Biochemist: How does a nanobody grip a largely helical surface where greasy side chains lie among so many carboxylates? It has to cover the hydrocarbon without leaving the charges short of partners. That is the problem with this DUF1902 domain-containing protein from Eubacteriales.

Target: MKYVVFSCETADPEQEIGCTYGIYAENLRISDITSIREEAEELAALLNRMEVSPIHFRDVVEDFVEEKSSL

Starting nanobody: QVQLQESGGGLVQAGGSLRLSCAASGQTGRRAYFGWFRQAPGKEREFVALIFWLTGRAYYADSVQGRFTISRDNAETTVYLQMNSLKPEDTAVYYCAAEVIDPDDPGSFYDYWGQGTQVTVSS

Modelled complex:
């Protein structure tokens, strides 16, 4: 299974246009993981390097985000 | 700069056990995760095991699940790989890897690799 970064934009006249990044694989996806492209790319690389099973996809993403959010 | 030093490799008979250690020095930044990878001659480097530092949750390649255990020592920044029920197929150079986060630059991730330690399992 191959994990791929995707981006989305939120446009709001009262806010700056922002970009968040998610990861998808086949018919699975998690949106809005981070606003930092490099972080999403590293997460995707990690998921592919580990050959993460679909049943662990969300768990690995959550662990990764927890590690980053404790800065 | 972080430096990783593996130890504990060697020659062991099939069915035996070894424990690998990976010590990190330099203590720059916060560690996000530690992992073990291995490379047999003529093959690509493959994932073995990984542990997230903060959550403590561990993940394993299917080929080692139930035989190998990754663990950590929070006080010493050392990671271990306990390898039980070893098979000749486990023969490889084992590499410790770590991802370190620079708290002063949140978009920066630094991957560090050790020099590798040879594990040889004879039949």
């Amino acid at each position: 299974m191959k994990y791929v970064v995707f981006s989305c934009e939120t446009a709001d006249p009262e806010q700056e246009i922002g970009c968040t990044y998610g990861i998808y694989a086949e018919n699975l996806r998690i949106s809005d993981i981070t606003s930092i492209r490099e972080e999403a790319e590293e997460l995707a690389a990690l998921l592919n390097r580990m050959e993460v099973s679909p049943i662990h996809f969300r768990d690995v993403v959550e662990d990764f985000v927890e590690e980053k959010s404790s800065l | 700069q972080v430096q990783l030093q593996e130890s504990g490799g060697g020659l062991v008979q099939a069915g035996g056990s070894l424990r690998l250690s990976c010590a990190a020095s330099g203590q720059t930044g916060r560690r996000a995760y530690f992992g073990w990878f291995r490379q047999a001659p003529g093959k690509e480097r493959e994932f073995v095991a990984l542990i997230f530092w903060l959550t403590g949750r561990a993940y394993y390649a299917d080929s080692v699940q139930g035989r190998f255990t990754i663990s950590r020592d929070n006080a010493e920044t050392t990671v271990y790989l306990q390898m039980n029920s070893l098979k000749p197929e486990d023969t490889a150079v084992y590499y410790c890897a770590a991802e370190v986060i620079d708290p002063d630059d949140p978009g920066s991730f630094y991957d560090y690799w050790g020099q590798g330690t040879q594990v040889t399992v004879s039949s």

Structural biologist: All the structures and outcomes here are computed, not measured. Numbering is sequential along each chain, rather than by an antibody scheme. Each candidate is compared with the parent, the best design so far, and the swaps are always in the binder.

Biochemist: Leu54, in CDR2, rests against target Glu67 and hydrogen-bonds to it through the backbone. With Leu54 to Pro as the only difference, would predicted binding stay the same?

Structural biologist: No, it falls sharply, and no reliable pose emerges. Proline has no amide hydrogen and restricts the backbone, which probably disrupts that bond.

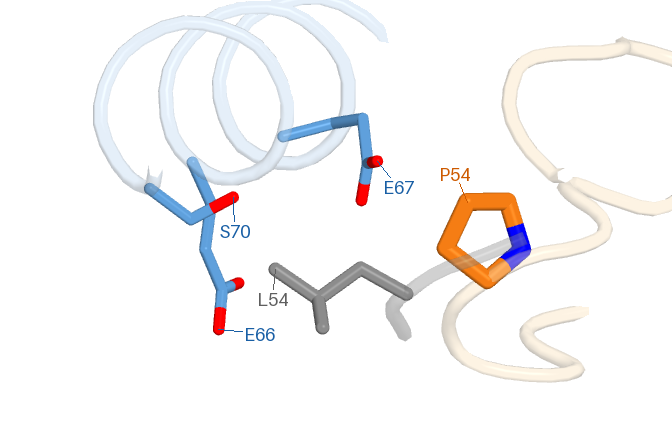
Leu54 to Pro near target Glu66, Glu67 and Ser70, with the old side chain gray, the new one orange and target residues blue. Only one of the repeated predictions is pictured each time, with dashes for its possible hydrogen bonds; only those that persist from model to model count as bonds in the text.

Biochemist: Arg30, in CDR1, salt-bridges target Glu67, hydrogen-bonds to its backbone and Ser70, and touches Leu71. Gly107, in CDR3, grazes target Ile36 and Glu38. Is Arg30 to Ser with Gly107 to His predicted to be better, worse or the same?

Structural biologist: Worse, with an uncertain pose. Serine lacks arginine's reach and charge, but neither swap is isolated here.

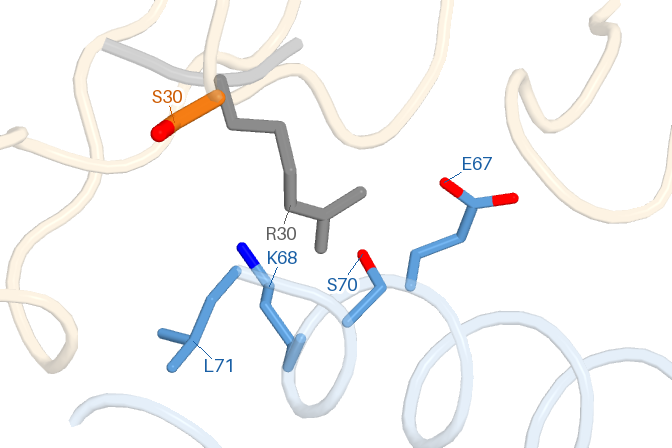
Arg30 to Ser near target Glu67, Lys68, Ser70 and Leu71.

Biochemist: Back to Leu54, against target Glu67. Is my colleague right that Leu54 to Arg should bind more poorly?

Structural biologist: No, it is predicted to bind more strongly and becomes the parent. Arginine keeps the backbone bond, lies along target Glu66 and Glu67, and hydrogen-bonds to the Glu66 backbone, though binder Arg30 releases Ser70. A long cation plausibly suits this acidic stretch.

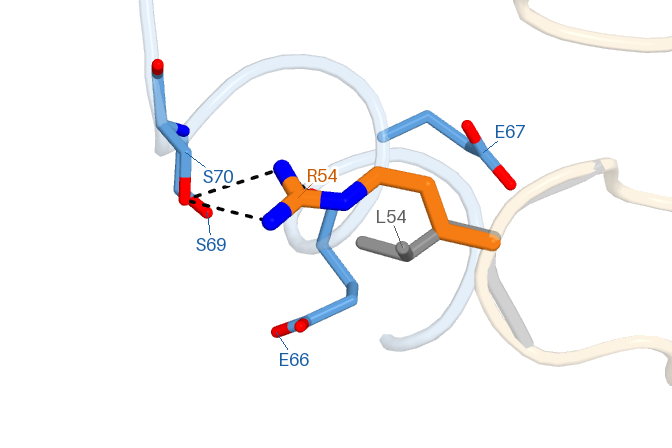
Leu54 to Arg near target Glu66, Glu67, Ser69 and Ser70.

Biochemist: Phe52, in CDR2, sits among target Leu46, Val60, Asp63, Phe64 and Glu67. Is Phe52 to Trp likely to be harmful?

Structural biologist: Yes, the prediction is worse. Tryptophan hydrogen-bonds to Asp63 but leaves Val60. Despite gains elsewhere, binder Trp53 loses its bond to Glu67 and Thr55 its hold on Asp63, so the larger ring may disturb the loop.

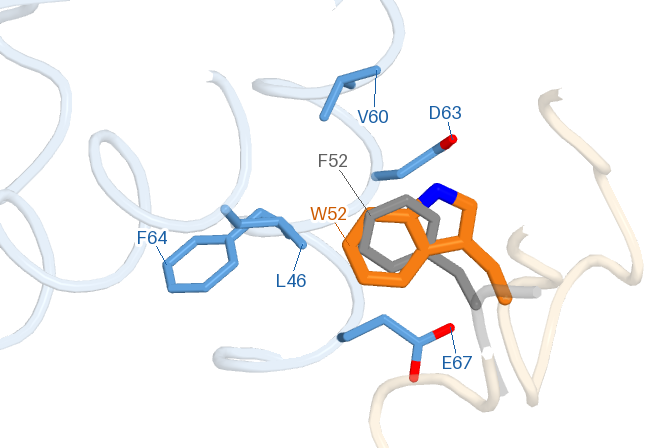
Phe52 to Trp among target Leu46, Val60, Asp63, Phe64 and Glu67.

Biochemist: Ala32, in CDR1, only brushes target Glu67. What is the predicted consequence of Ala32 to Phe?

Structural biologist: Improvement, and we carry it forward. The ring meets target Phe64, Glu67 and Lys68, probably filling space that alanine leaves empty. Binder Thr55 also switches its hydrogen bond from Asp63 to Glu67.

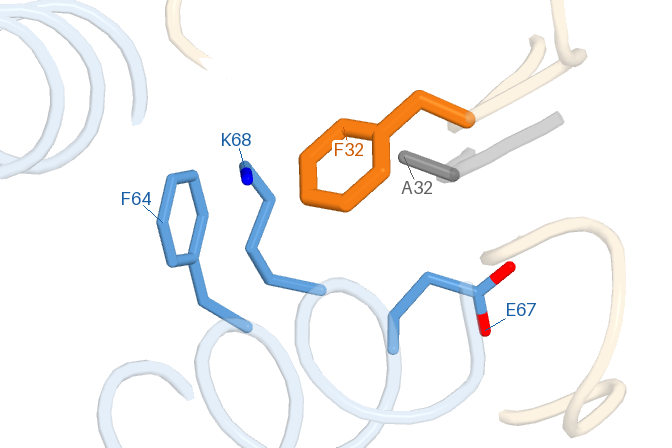
Ala32 to Phe beside target Phe64, Glu67 and Lys68.

Biochemist: Phe109, in CDR3, lies against target Glu39, Glu42, Phe64 and Lys68. Would Phe109 to Asn leave predicted binding unchanged?

Structural biologist: No, it decreases. Asparagine hydrogen-bonds to Glu42 and Lys68, but that apparently cannot repay the lost packing. Even charged side chains have hydrocarbon stems for a ring to cover.

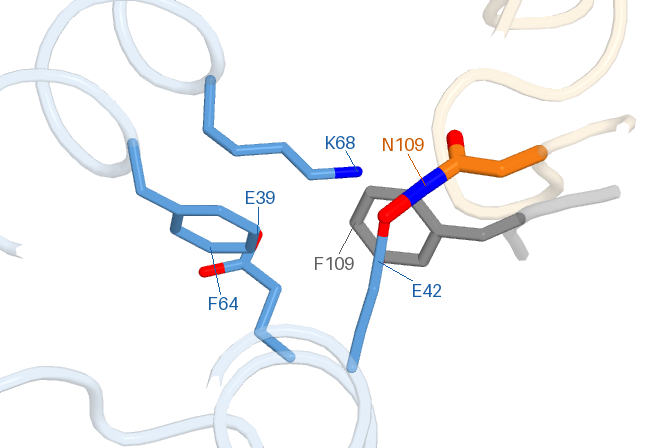
Phe109 to Asn among target Glu39, Glu42, Phe64 and Lys68.

Biochemist: Arg30 now bonds to the backbone of target Ser70 and touches Leu71, while Phe52 contacts Leu46, Asp63, Phe64 and Glu67. How does Arg30 to Met with Phe52 to Glu compare?

Structural biologist: It is predicted to be far worse, with no dependable pose. A carboxylate among hydrophobic and acidic neighbours looks costly, though losing the arginine may contribute.

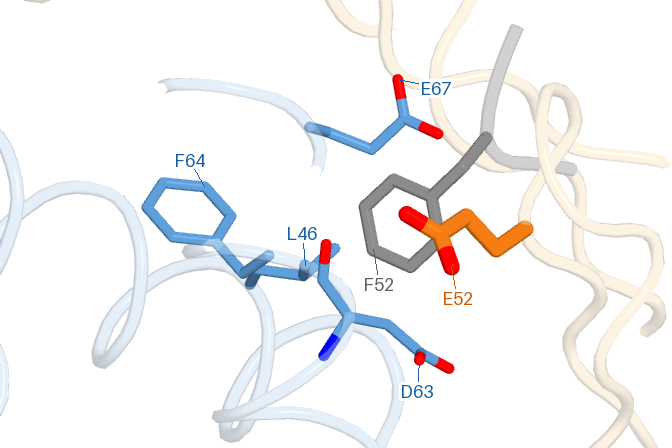
Phe52 to Glu near target Leu46, Asp63, Phe64 and Glu67.

Biochemist: Tyr33, in CDR1, touches target Leu46 and hydrogen-bonds to Arg49, and Phe109 covers Glu39, Glu42, Phe64 and Lys68. My colleague expects weaker binding from Tyr33 to Asn with Phe109 to Ile. Do you agree?

Structural biologist: Yes, the prediction is much weaker and the pose unresolved. Two aromatic rings go at once, so this candidate cannot apportion the blame.

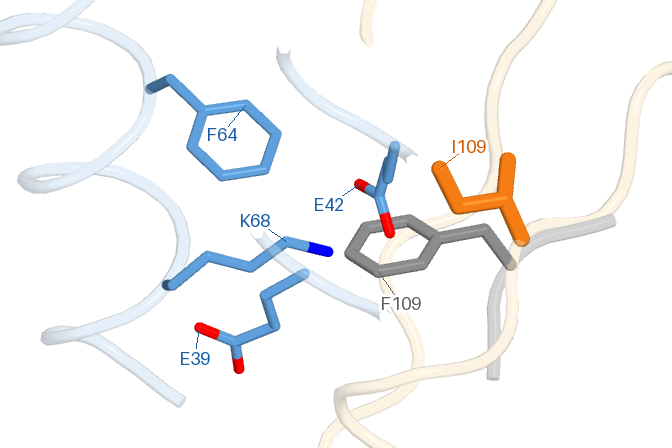
Phe109 to Ile, from the paired swap, near target Glu39, Glu42, Phe64 and Lys68.

Biochemist: Is Phe109 to Ile likely to do harm alone, at those same four contacts?

Structural biologist: Yes, the predicted loss is large. Isoleucine reaches Glu42 and Phe64 but misses Glu39 and Lys68. Taken with asparagine, this suggests the site needs a broad, flat face as well as hydrophobicity.

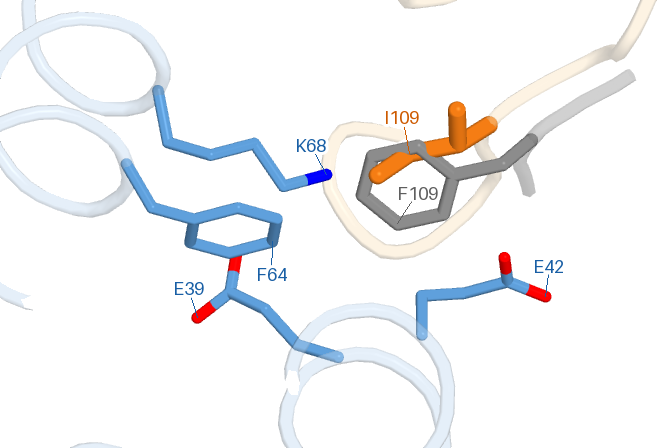
Phe109 to Ile alone, near target Glu39, Glu42, Phe64 and Lys68.

Biochemist: Phe32 contacts target Phe64, Glu67 and Lys68. Tyr59, in CDR2, lies on target Met50, Val60 and Asp63, hydrogen-bonding to Asp63 and the Asp59 backbone. A verdict on Phe32 to Trp with Tyr59 to Gly?

Structural biologist: Decline, a steep one in the prediction, with no trustworthy pose. Glycine removes the whole tyrosine side chain and tryptophan may crowd its site; either could be responsible.

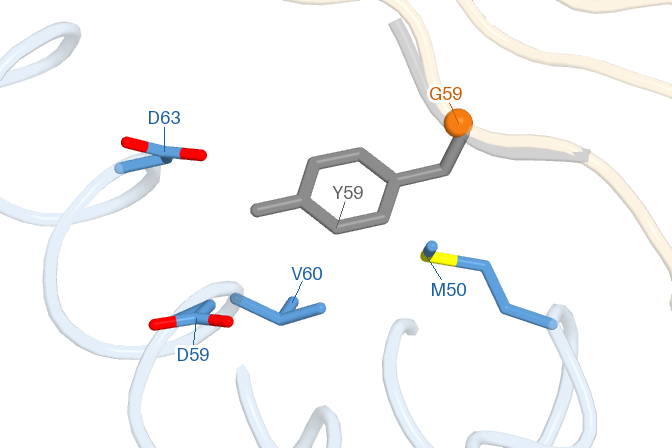
Tyr59 to Gly, overlaid on the parent's pose, near target Met50, Asp59, Val60 and Asp63.

Biochemist: Leu50, in CDR2, touches target Met50, and Phe52 meets Leu46, Asp63, Phe64 and Glu67. Would predicted binding hold with Leu50 to Ile and Phe52 to Val?

Structural biologist: No, it drops greatly, and the model cannot place the binder with confidence. Valine is probably too short to replace the ring, but isoleucine's different branching could matter too.

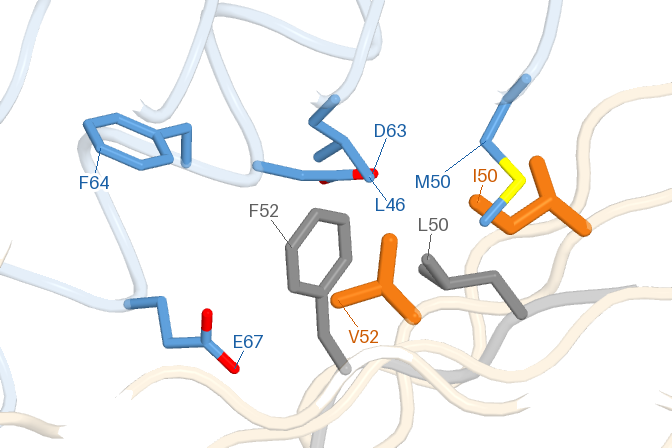
Leu50 to Ile and Phe52 to Val near target Leu46, Met50, Asp63, Phe64 and Glu67.

Biochemist: Tyr59 both packs and hydrogen-bonds around target Asp59 and Asp63. Is Tyr59 to Phe better, worse or the same?

Structural biologist: Predicted to be worse. The ring contacts Met50, Asp59, Val60 and Asp63, but both hydrogen bonds vanish, which points to the hydroxyl.

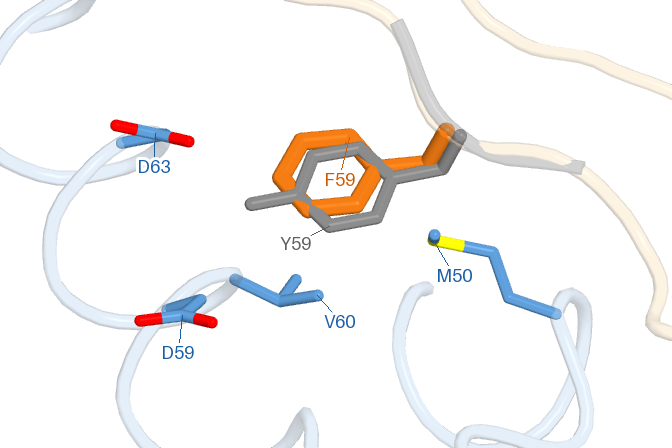
Tyr59 to Phe beside target Met50, Asp59, Val60 and Asp63.

Biochemist: Glu99, in CDR3, presses against target Glu42, a like charge. My colleague thinks Glu99 to Tyr would bind more poorly. Is that so?

Structural biologist: Yes, far more poorly in the prediction. Tyrosine bonds to the Glu42 backbone and touches target Ala45 and Leu46, but the pose shifts. Binder Arg31 gains a salt bridge to Glu67, while Phe32 loses all three contacts. The added bulk seems to cost more than removing the repulsion gains.

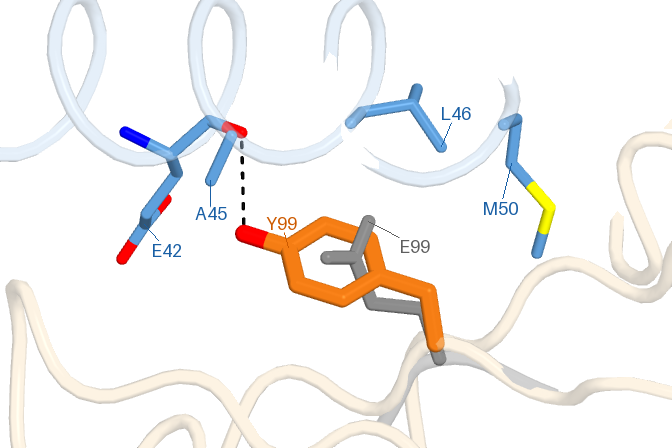
Glu99 to Tyr, with the parent overlaid on the candidate's pose, near target Glu42, Ala45, Leu46 and Met50.

Biochemist: Phe32 rests on target Phe64, Glu67 and Lys68. Is Phe32 to Leu likely to hurt?

Structural biologist: Yes, predicted binding weakens. Leucine touches the same three residues, so the contacts alone don't explain it. Perhaps a ring fills the space more fully than leucine or alanine.

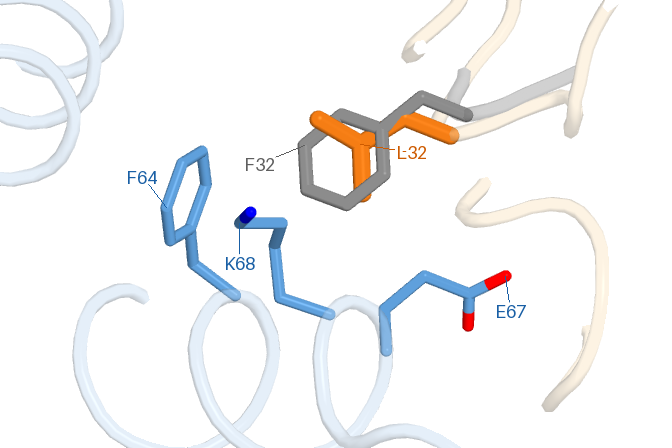
Phe32 to Leu beside target Phe64, Glu67 and Lys68.

Biochemist: In CDR3, Gly107 just skims target Glu38 and Ser108 has no lasting contact. Your prediction for Gly107 to His with Ser108 to Lys?

Structural biologist: Improvement, making this the parent. Histidine leans on target Ile36 and hydrogen-bonds to Glu39. Lysine finds no stable partner, though its charge may suit an acidic target, so the credit belongs to the pair.

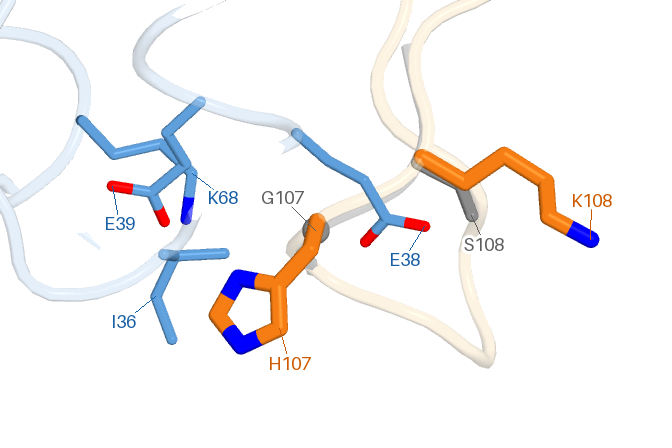
Gly107 to His and Ser108 to Lys near target Ile36, Glu38, Glu39 and Lys68.

Biochemist: In this parent, Tyr59 still bonds to target Asp63 and the Asp59 backbone. Would Tyr59 to Phe leave predicted binding the same here?

Structural biologist: No, it falls a long way. Again the packing survives and the hydrogen bonds go, though the contacts don't explain the greater cost.

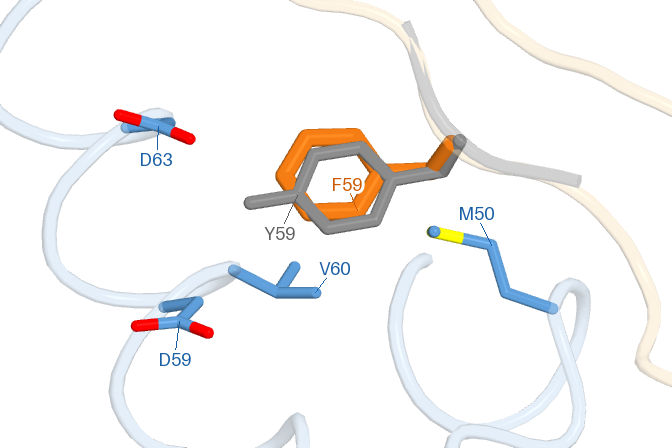
Tyr59 to Phe in the newer parent, beside target Met50, Asp59, Val60 and Asp63.

Biochemist: Asp105, in CDR3, has no persistent contact with the target. Better, worse or the same for Asp105 to Asn?

Structural biologist: About the same in the prediction, so the parent stays. Asparagine makes no regular contact either, which probably explains it, although binder Glu99 loses a salt bridge to target Arg49.

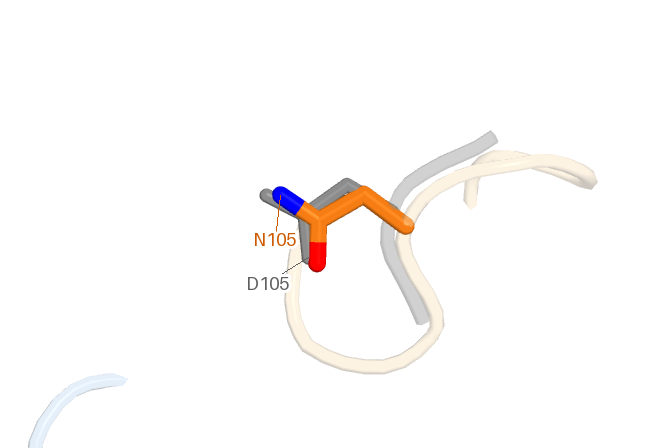
Asp105 to Asn, with no target residue near enough to draw.

Biochemist: Which design is best overall?

Structural biologist: The one carrying Leu54 to Arg, Ala32 to Phe, Gly107 to His and Ser108 to Lys. It is predicted to bind far better than the start, with a confidently modelled interface.

Final nanobody: QVQLQESGGGLVQAGGSLRLSCAASGQTGRRFYFGWFRQAPGKEREFVALIFWRTGRAYYADSVQGRFTISRDNAETTVYLQMNSLKPEDTAVYYCAAEVIDPDDPHKFYDYWGQGTQVTVSS

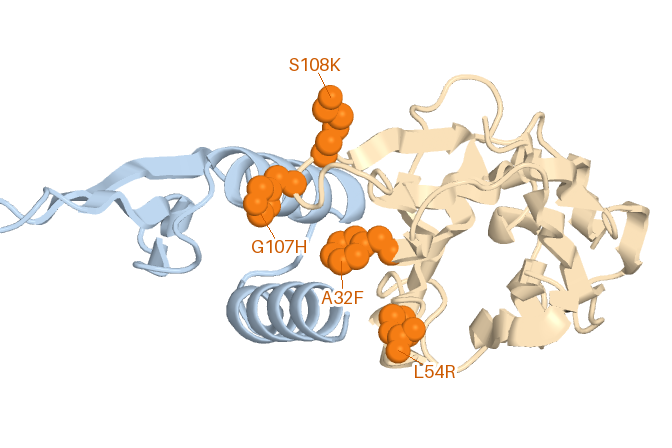
The final complex, with the target pale blue, the binder pale orange and the changed side chains as orange spheres.

Biochemist: So what does this target want from a binder?

Structural biologist: The predictions favor phenylalanines at binder positions 32, 52 and 109, gathered around target Phe64 and the stems of nearby charged residues. They favor Tyr59 with its hydroxyl facing target Asp59 and Asp63, arginine at 54 with a backbone bond to Glu67, and His107 with Lys108 as a pair. Binder Arg30, Tyr33 and Leu50 also make contacts, but their individual worth is untested.

They disfavor proline at 54, tryptophan at 52, tyrosine at 99, and smaller side chains in place of the rings at 32 and 109. On this acidic surface, a new hydrogen bond does not appear to make up for lost aromatic packing.